The starting design was a 112-residue nanobody directed at an antibiotic biosynthesis monooxygenase from Bacillales, possibly a single domain of the protein. It lay across a helix, the loop that follows it and a neighbouring strand. All structures here were computed, and every effect on binding was judged from the predicted interface, with nothing measured. Residues are numbered sequentially along each chain, not by an antibody scheme.

Target: MHIIHAHIHVKEEKRDAFLEEVKPLITGSQAEEGNITYRLYEDTEAPNQFVMLEEWVDQKAIDIHNETEHFKNFGKKAKDYFKQAPEVKVFAVTEQ

Starting nanobody: EVQLVESGGGLVQAGGSLRLSCVASGISISGRLLAWYRQPPGNERDWVATIYHSWILYADSVKGRFTVSRDNAKNTLYLQMNSLEPEDTATYYCWDNKSRIWGQGTLVTVSS

A model of the two together, with the target as the first chain:
């Protein structure tokens, strides 16, 4: 299993647009066969700082996800939303 | 061992162009989140651009002037800088998200 934390910093003036446009990404990602979890969280003490918490069955599922239309479409729409560089943390985990 | 080596910095006149290269070794850059940052003299390191699969992202200060790209066959990240301004003067670093490794940096000086 792979866990992904994608840290996203959104411009204040782009918050509402980001929250609307991220919905198809979330819904599409949750419908993928290899997806376990795909949820957006916001830092309660730092507005517009989000993390996408993702859980995938394996690396192949992640590679498939990165080629989907919902992933590509969000990237095109979101190119103007980010206040700073996104950061992605990937953890390969073994179930206990 | 992961290494990132920047090159292509130098002195350039305002309005000019410059292309930076970042050659990676010890990793394949394919599919990685890679970024350019810059550190102006006496200031904090600032984000410039990110490339991650189909996502190509820029800081507002460089949009329309800078282009990030990669050549997977050469294991190299590029930054094409056009319409350079004196405010673009900085040491430019490439960064690999997965390894958390920075390059050594290449100095760009833009004279007015």
């Amino acid at each position: 299993m792979h866990i992904i934390h994608a840290h996203i910093h959104v411009k204040e003036e782009k918050r509402d647009a980001f929250l609307e446009e991220v919905k198809p990404l979330i819904t599409g990602s949750q419908a993928e066969e290899g997806n376990i979890t795909y949820r957006l969280y916001e830092d309660t003490e730092a507005p517009n700082q989000f993390v996408m918490l993702e859980e995938w069955v394996d690396q192949k599922a992640i590679d498939i996800h990165n080629e989907t239309e919902h992933f590509k479409n969000f990237g095109k729409k979101a190119k103007d939303y980010f206040k700073q560089a996104p950061e992605v943390k990937v953890f390969a985990v073994t179930e206990q | 061992e992961v290494q990132l080596v920047e090159s292509g910095g130098g002195l350039v006149q305002a309005g000019g162009s410059l292309r930076l290269s970042c050659v990676a070794s010890g990793i394949s850059i394919s599919g990685r989140l890679l970024a350019w940052y810059r550190q102006p003299p006496g200031n904090e390191r600032d984000w410039v651009a990110t490339i991650y699969h189909s996502w190509i992202l820029y800081a507002d200060s460089v949009k329309g002037r800078f282009t990030v790209s990669r050549d997977n066959a050469k294991n190299t990240l590029y930054l094409q800088m056009n319409s350079l301004e004196p405010e673009d003067t900085a040491t430019y670093y490439c960064w690999d998200n997965k390894s958390r490794i920075w390059g050594q940096g290449t100095l760009v000086t833009v004279s007015s």

In the binder's CDR2, Tyr52 rested against target Phe71 and Val88, and His53 hydrogen-bonded to target Asn66. Trp55 lay against the target's Phe71, Phe74, Gly75 and Phe82, with a hydrogen bond to the Phe71 backbone, while Leu57 met target Lys79, Phe82 and Pro86. Along the target strand, Leu33 of CDR1 touched Val88, Asn97 of CDR3 hydrogen-bonded to that residue's backbone, and binder Arg100 paired with Glu87 near Lys89. From the framework, Trp47 covered target Gln84 and Ala85, and Asp60 and Lys63 formed salt bridges with target Lys11 and Asp80, respectively.

The first variant put leucine in place of Ile56 in CDR2 and arginine in place of Lys98 in CDR3, and predicted affinity increased. Position 56 only grazed target Lys79 with either side chain, and position 98 had no lasting contact before or after. Binder Asn97 stopped packing against target Val88, although its hydrogen bond survived. These contacts did not explain the gain. Both changes were kept in the baseline, the best design so far, on which the next variant was built.

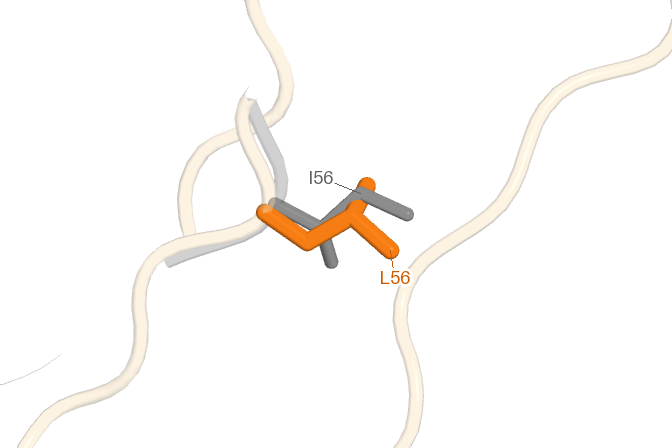
Leucine in place of Ile56, with the old side chain gray and the new one orange; target residues, blue in the close-ups, are too distant to appear here. Dashes in these pictures mark polar contacts in a single prediction; some don't hold up in repeat predictions, and the text doesn't count them.

Aspartate in place of Tyr52, together with phenylalanine in place of Leu56, ranked far lower than the baseline. The tyrosine had packed against target Phe71 and Val88, whereas the short, charged aspartate made no stable contact. Position 56 still just brushed target Lys79. Losing an aromatic ring from a hydrophobic patch was the likelier cause, though the changes were not tested separately.

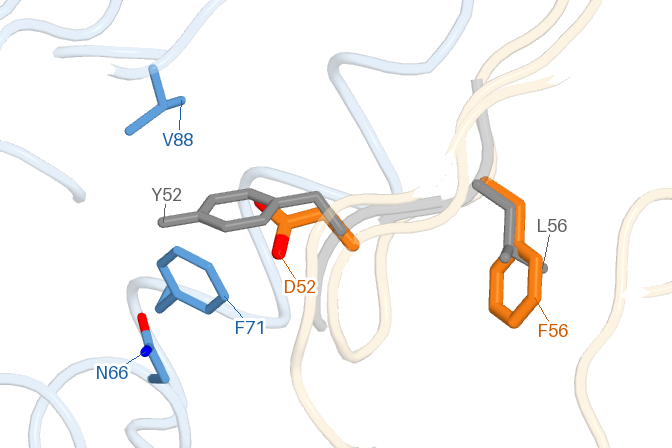
Aspartate in place of Tyr52 and phenylalanine in place of Leu56, with target Asn66, Phe71 and Val88.

The next variant had phenylalanine in place of both Leu33 and Tyr58, and was predicted to impair binding severely. In the baseline, Leu33 lay against target Pro86, Glu87 and Val88. The ring gave up Glu87, while position 58 lost its faint contact with target Lys79. Binder Tyr52 also came away from target Val88, and His53 from target Phe71, suggesting that extra bulk at 33 disturbed the neighbouring packing.

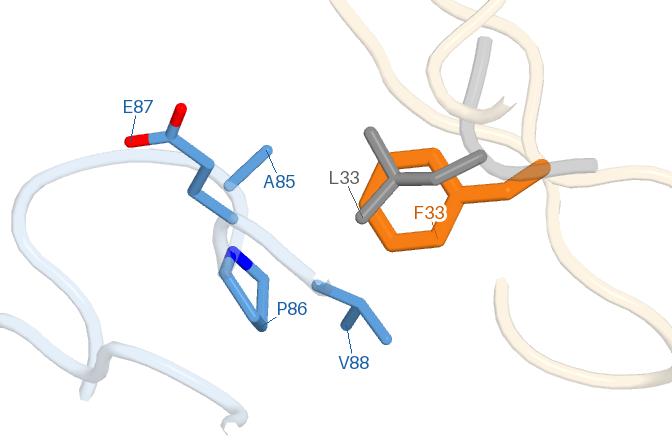
Phenylalanine in place of Leu33, beside target Ala85, Pro86, Glu87 and Val88.

With lysine in place of Arg100, predicted affinity was essentially unchanged. In the baseline, the arginine sat near the like charge of target Lys89; the lysine only skimmed target Glu87. One long, positive side chain apparently served as well as the other, and arginine was retained.

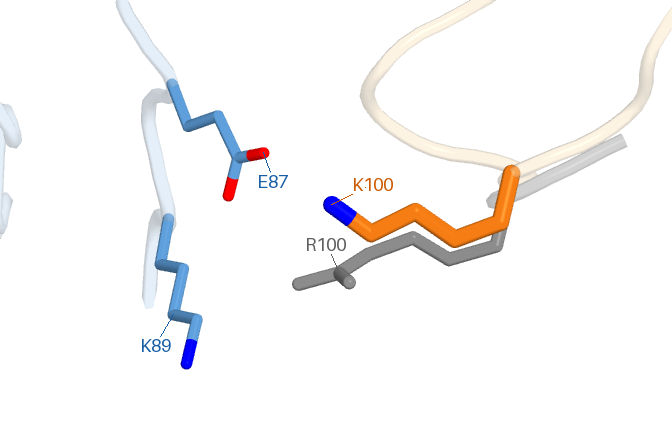
Lysine in place of Arg100, near target Glu87 and Lys89.

Tyrosine in place of Leu33 and aspartate in place of Asn97 were together expected to hurt binding badly. The tyrosine gained a hydrogen bond to the backbone of target Pro86 but lost contact with Glu87, and binder Tyr52 again left target Val88. Asp97 hardly reached Val88, losing the asparagine's backbone hydrogen bond. The disturbance resembled that seen with the earlier ring at 33, though either change could have contributed.

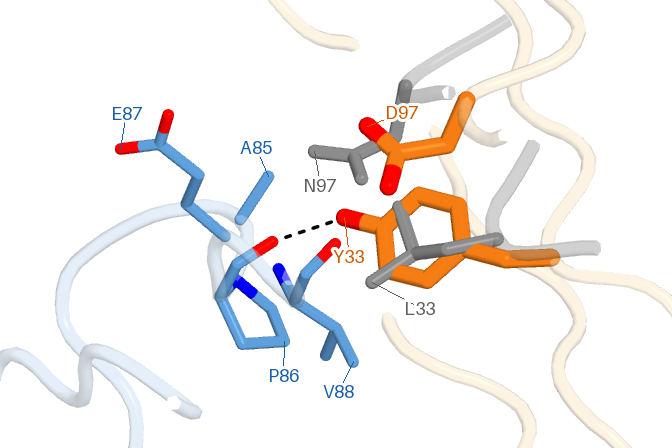
Tyrosine in place of Leu33 and aspartate in place of Asn97, along target Ala85 to Val88.

A variant with aspartate in place of Ser99 ranked about level with the baseline. Neither side chain at this CDR3 position engaged the target steadily, so the added charge presumably had little to act on. It was not kept.

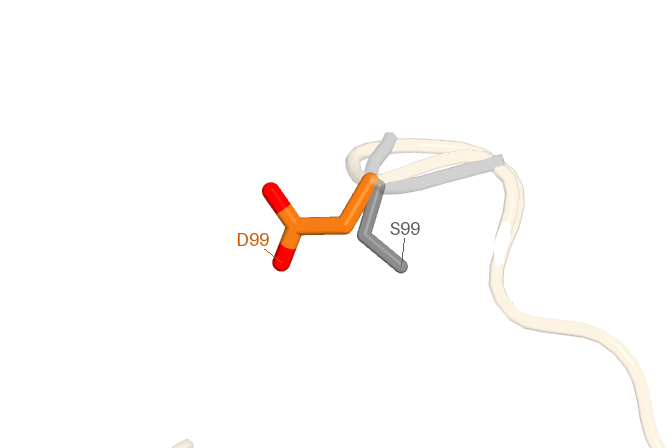
Aspartate in place of Ser99, with no target residue close enough to be drawn.

When phenylalanine was put in place of both Leu57 and Tyr58, predicted affinity decreased sharply. Leu57 had fitted against target Lys79, Phe82 and Pro86. The ring kept Phe82 and Pro86 but traded Lys79 for Gln84 and Ala85, and position 58 also lost touch with Lys79. A wider reach was evidently no guarantee of a better fit. Because phenylalanine at 58 had now appeared in two poor variants, it remained a suspect alongside its partners.

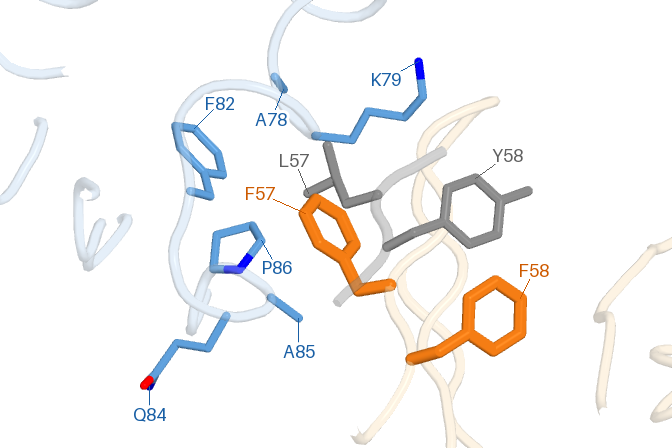
Phenylalanine in place of Leu57 and Tyr58, beside the target loop including Lys79, Phe82, Gln84, Ala85 and Pro86.

The combination of tyrosine in place of Leu33 and valine in place of Leu57 ranked much lower. Tyr33 again hydrogen-bonded to the backbone of target Pro86 and abandoned Glu87. The shorter valine reached only target Phe82, losing Lys79 and Pro86. Too much bulk at one site and too little at the other was a plausible reading, and a new hydrogen bond from binder Lys63 to the target's Lys79 backbone did not compensate.

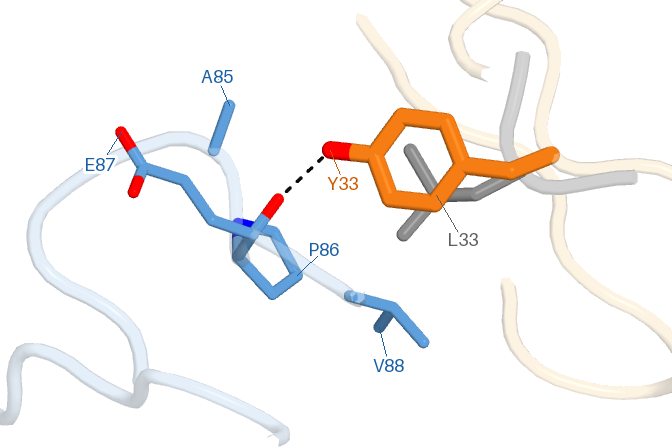
Tyrosine in place of Leu33, with target Ala85, Pro86, Glu87 and Val88.

Threonine in place of Ser28, paired with aspartate in place of Asn97, was predicted to improve binding. Position 28 in CDR1 had no steady contact in either form. Asp97 preserved the hydrogen bond to the backbone of target Val88, as suits a carboxylate facing an exposed backbone amide, and added packing against Glu87. That made it the more visible contributor, though not an isolated one. Its earlier poor showing may therefore have reflected the accompanying tyrosine at 33. Both changes entered the baseline.

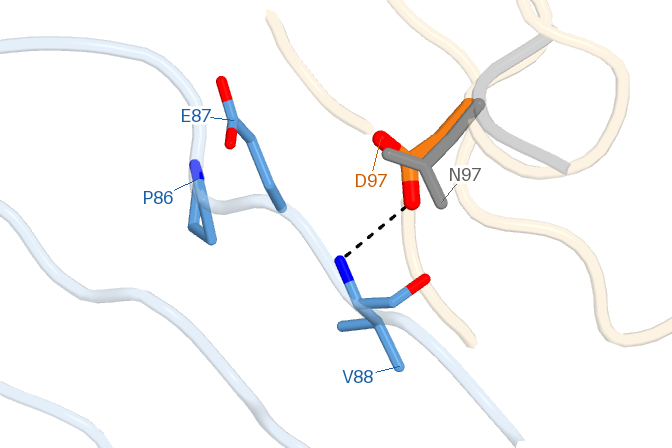
Aspartate in place of Asn97, next to target Pro86, Glu87 and Val88.

Aspartate in place of Leu33, as a single change, caused a large decrease in predicted affinity. In the updated baseline the leucine packed against target Pro86, whereas aspartate merely grazed Val88. Binder Trp47 also lost contact with target Phe82. This result tied the loss to position 33 itself, where a short, charged group was probably a poor match for the nonpolar proline and valine.

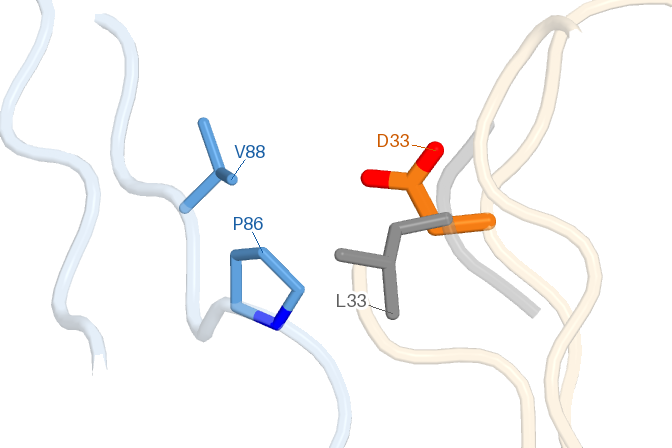
Aspartate in place of Leu33, near target Pro86 and Val88.

A variant carrying phenylalanine in place of Leu33 and aspartate in place of Arg100 ranked far below the baseline. The leucine had rested on target Pro86 and the arginine near target Lys89, but the variant could not be placed reliably on the target, so its contacts could not be read. Reversing a charge near Lys89 might have seemed attractive, yet it did not rescue a design with a ring at 33.

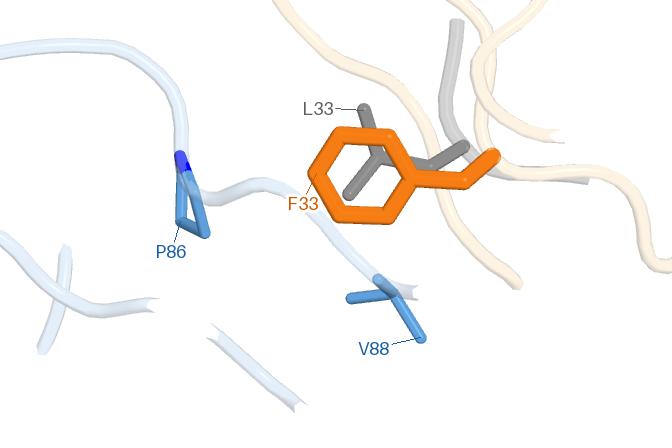
Phenylalanine in place of Leu33, with target Pro86 and Val88.

Methionine in place of Leu33, with threonine in place of Asp97, was expected to hurt binding. The flexible, hydrophobic methionine kept target Pro86 and reached Val88 as well. Threonine, however, lost both the packing against target Glu87 and the hydrogen bond to the Val88 backbone, and binder Trp47 slipped off target Lys83. The missing hydrogen bond offered a reasonable explanation, without clearing methionine.

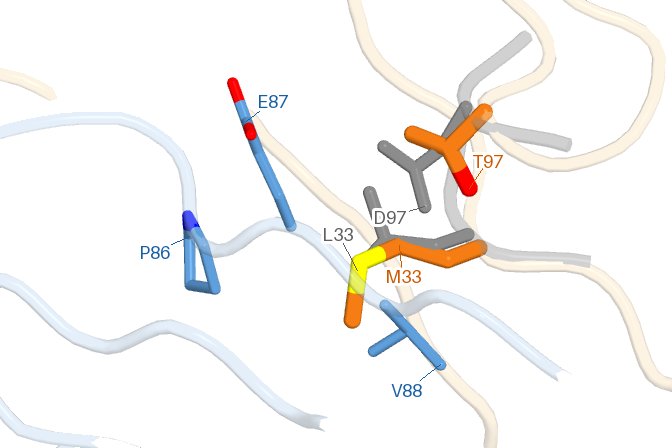
Methionine in place of Leu33 and threonine in place of Asp97, beside target Pro86, Glu87 and Val88.

With alanine in place of Tyr52 and histidine in place of Arg100, predicted affinity decreased steeply. No dependable binding orientation emerged. Alanine's methyl group could hardly replace a ring that had spanned target Phe71 and Val88, which agreed with the earlier result for aspartate at 52. The histidine, replacing the arginine near target Lys89, may have added to the loss.

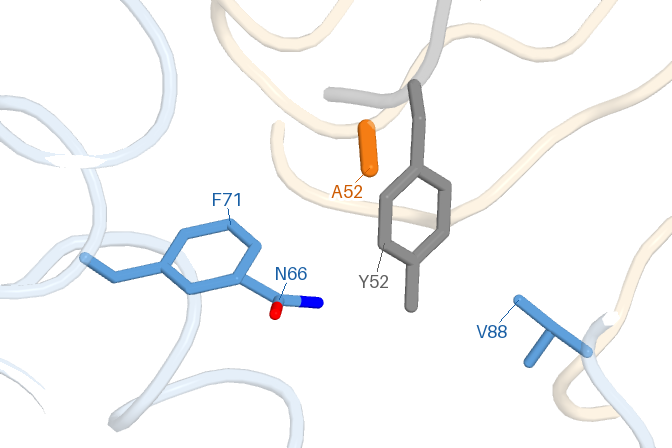
Alanine in place of Tyr52, with target Asn66, Phe71 and Val88.

Glycine in place of Tyr58 ranked higher than the baseline. This CDR2 position made only glancing contact with target Lys79 before and after, so the contacts gave no reason for the improvement. Glycine's backbone freedom may have let the segment beside binder Leu57 settle more comfortably, something phenylalanine would not have offered. The change was carried forward.

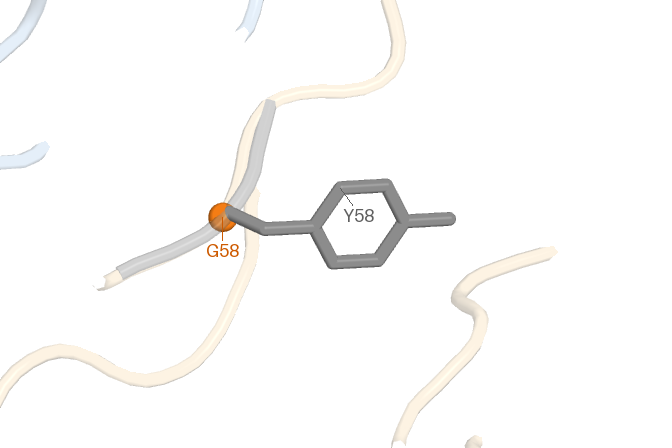
Glycine in place of Tyr58, with no target residue within drawing range.

Tryptophan in place of Arg100 was predicted to impair binding. It removed the positive charge near target Lys89 but found no stable contact of its own. Elsewhere, binder Trp47 lost target Phe82, and binder Asp60 moved away from the like charge of target Glu13. Since lysine had been tolerated, this edge of the interface may have suited a flexible, positive side chain better than a large ring.

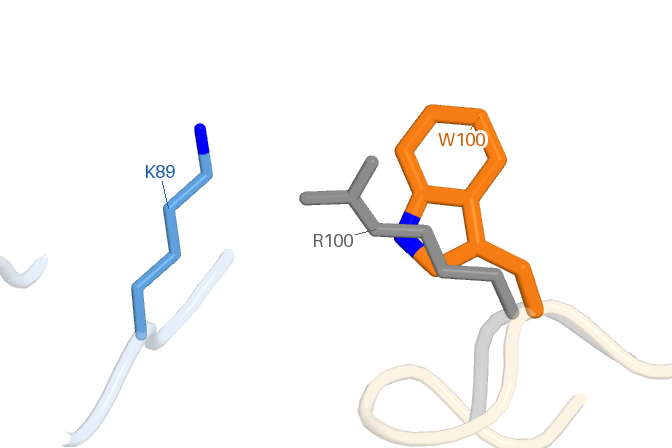
Tryptophan in place of Arg100, near target Lys89.

Isoleucine in place of Leu57, combined with lysine in place of Arg100, decreased predicted affinity. Isoleucine held target Phe82 and Pro86 but lost Lys79, and Lys100 had no steady partner. Binder Thr50 gained contact with target Pro86 while Trp47 lost Phe82. Lysine alone had been neutral in an earlier baseline, so isoleucine was the likelier cause. Like valine and phenylalanine, it failed to reproduce leucine's contact with Lys79.

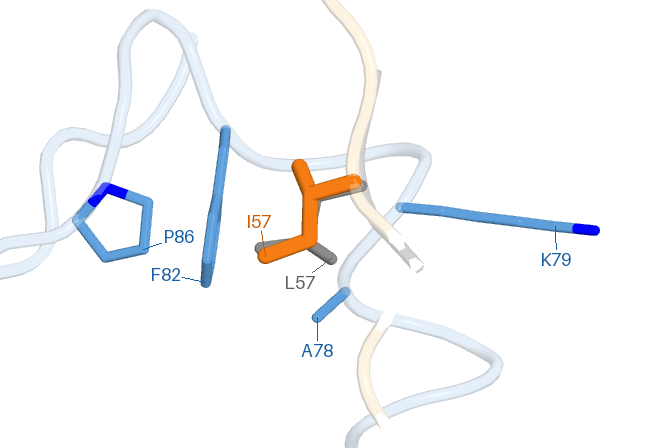
Isoleucine in place of Leu57, among target Ala78, Lys79, Phe82 and Pro86.

The best design overall was the variant that introduced Gly58, which also carried Thr28, Leu56, Asp97 and Arg98. It ranked far higher than the starting nanobody, and its interface was predicted with confidence.

Final nanobody: EVQLVESGGGLVQAGGSLRLSCVASGITISGRLLAWYRQPPGNERDWVATIYHSWLLGADSVKGRFTVSRDNAKNTLYLQMNSLEPEDTATYYCWDDRSRIWGQGTLVTVSS

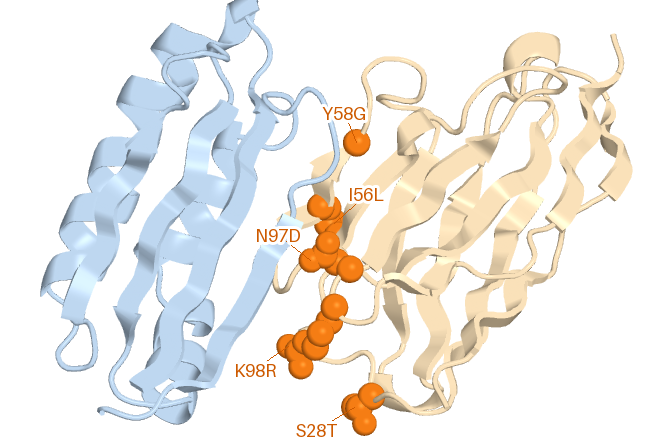
The final complex, with the target pale blue, the binder pale orange and the side chains that differ from the start shown as orange spheres.

For this target, the predictions favored well-fitted hydrophobic side chains at the centre of the interface: an aromatic ring at binder position 52 across target Phe71 and Val88, leucine at 33 against target Pro86, and leucine at 57 against target Lys79, Phe82 and Pro86. Around these, they favored a hydrogen-bonding side chain at 97 for the target's Val88 backbone, aspartate in the best design, along with arginine or lysine at 100 and glycine at 58. Binder Trp55 and His53 held the target helix, Trp47 covered the loop, and Asp60 and Lys63 supplied salt bridges, although none of these was varied.

The predictions argued against aspartate at 33 and tryptophan at 100. With less certainty, because the changes came in pairs, they also disfavored rings at 33, small residues at 52, substitutes for leucine at 57, phenylalanine at 58 and threonine at 97. The predicted gains came from variants that left the hydrophobic centre intact and adjusted its margins.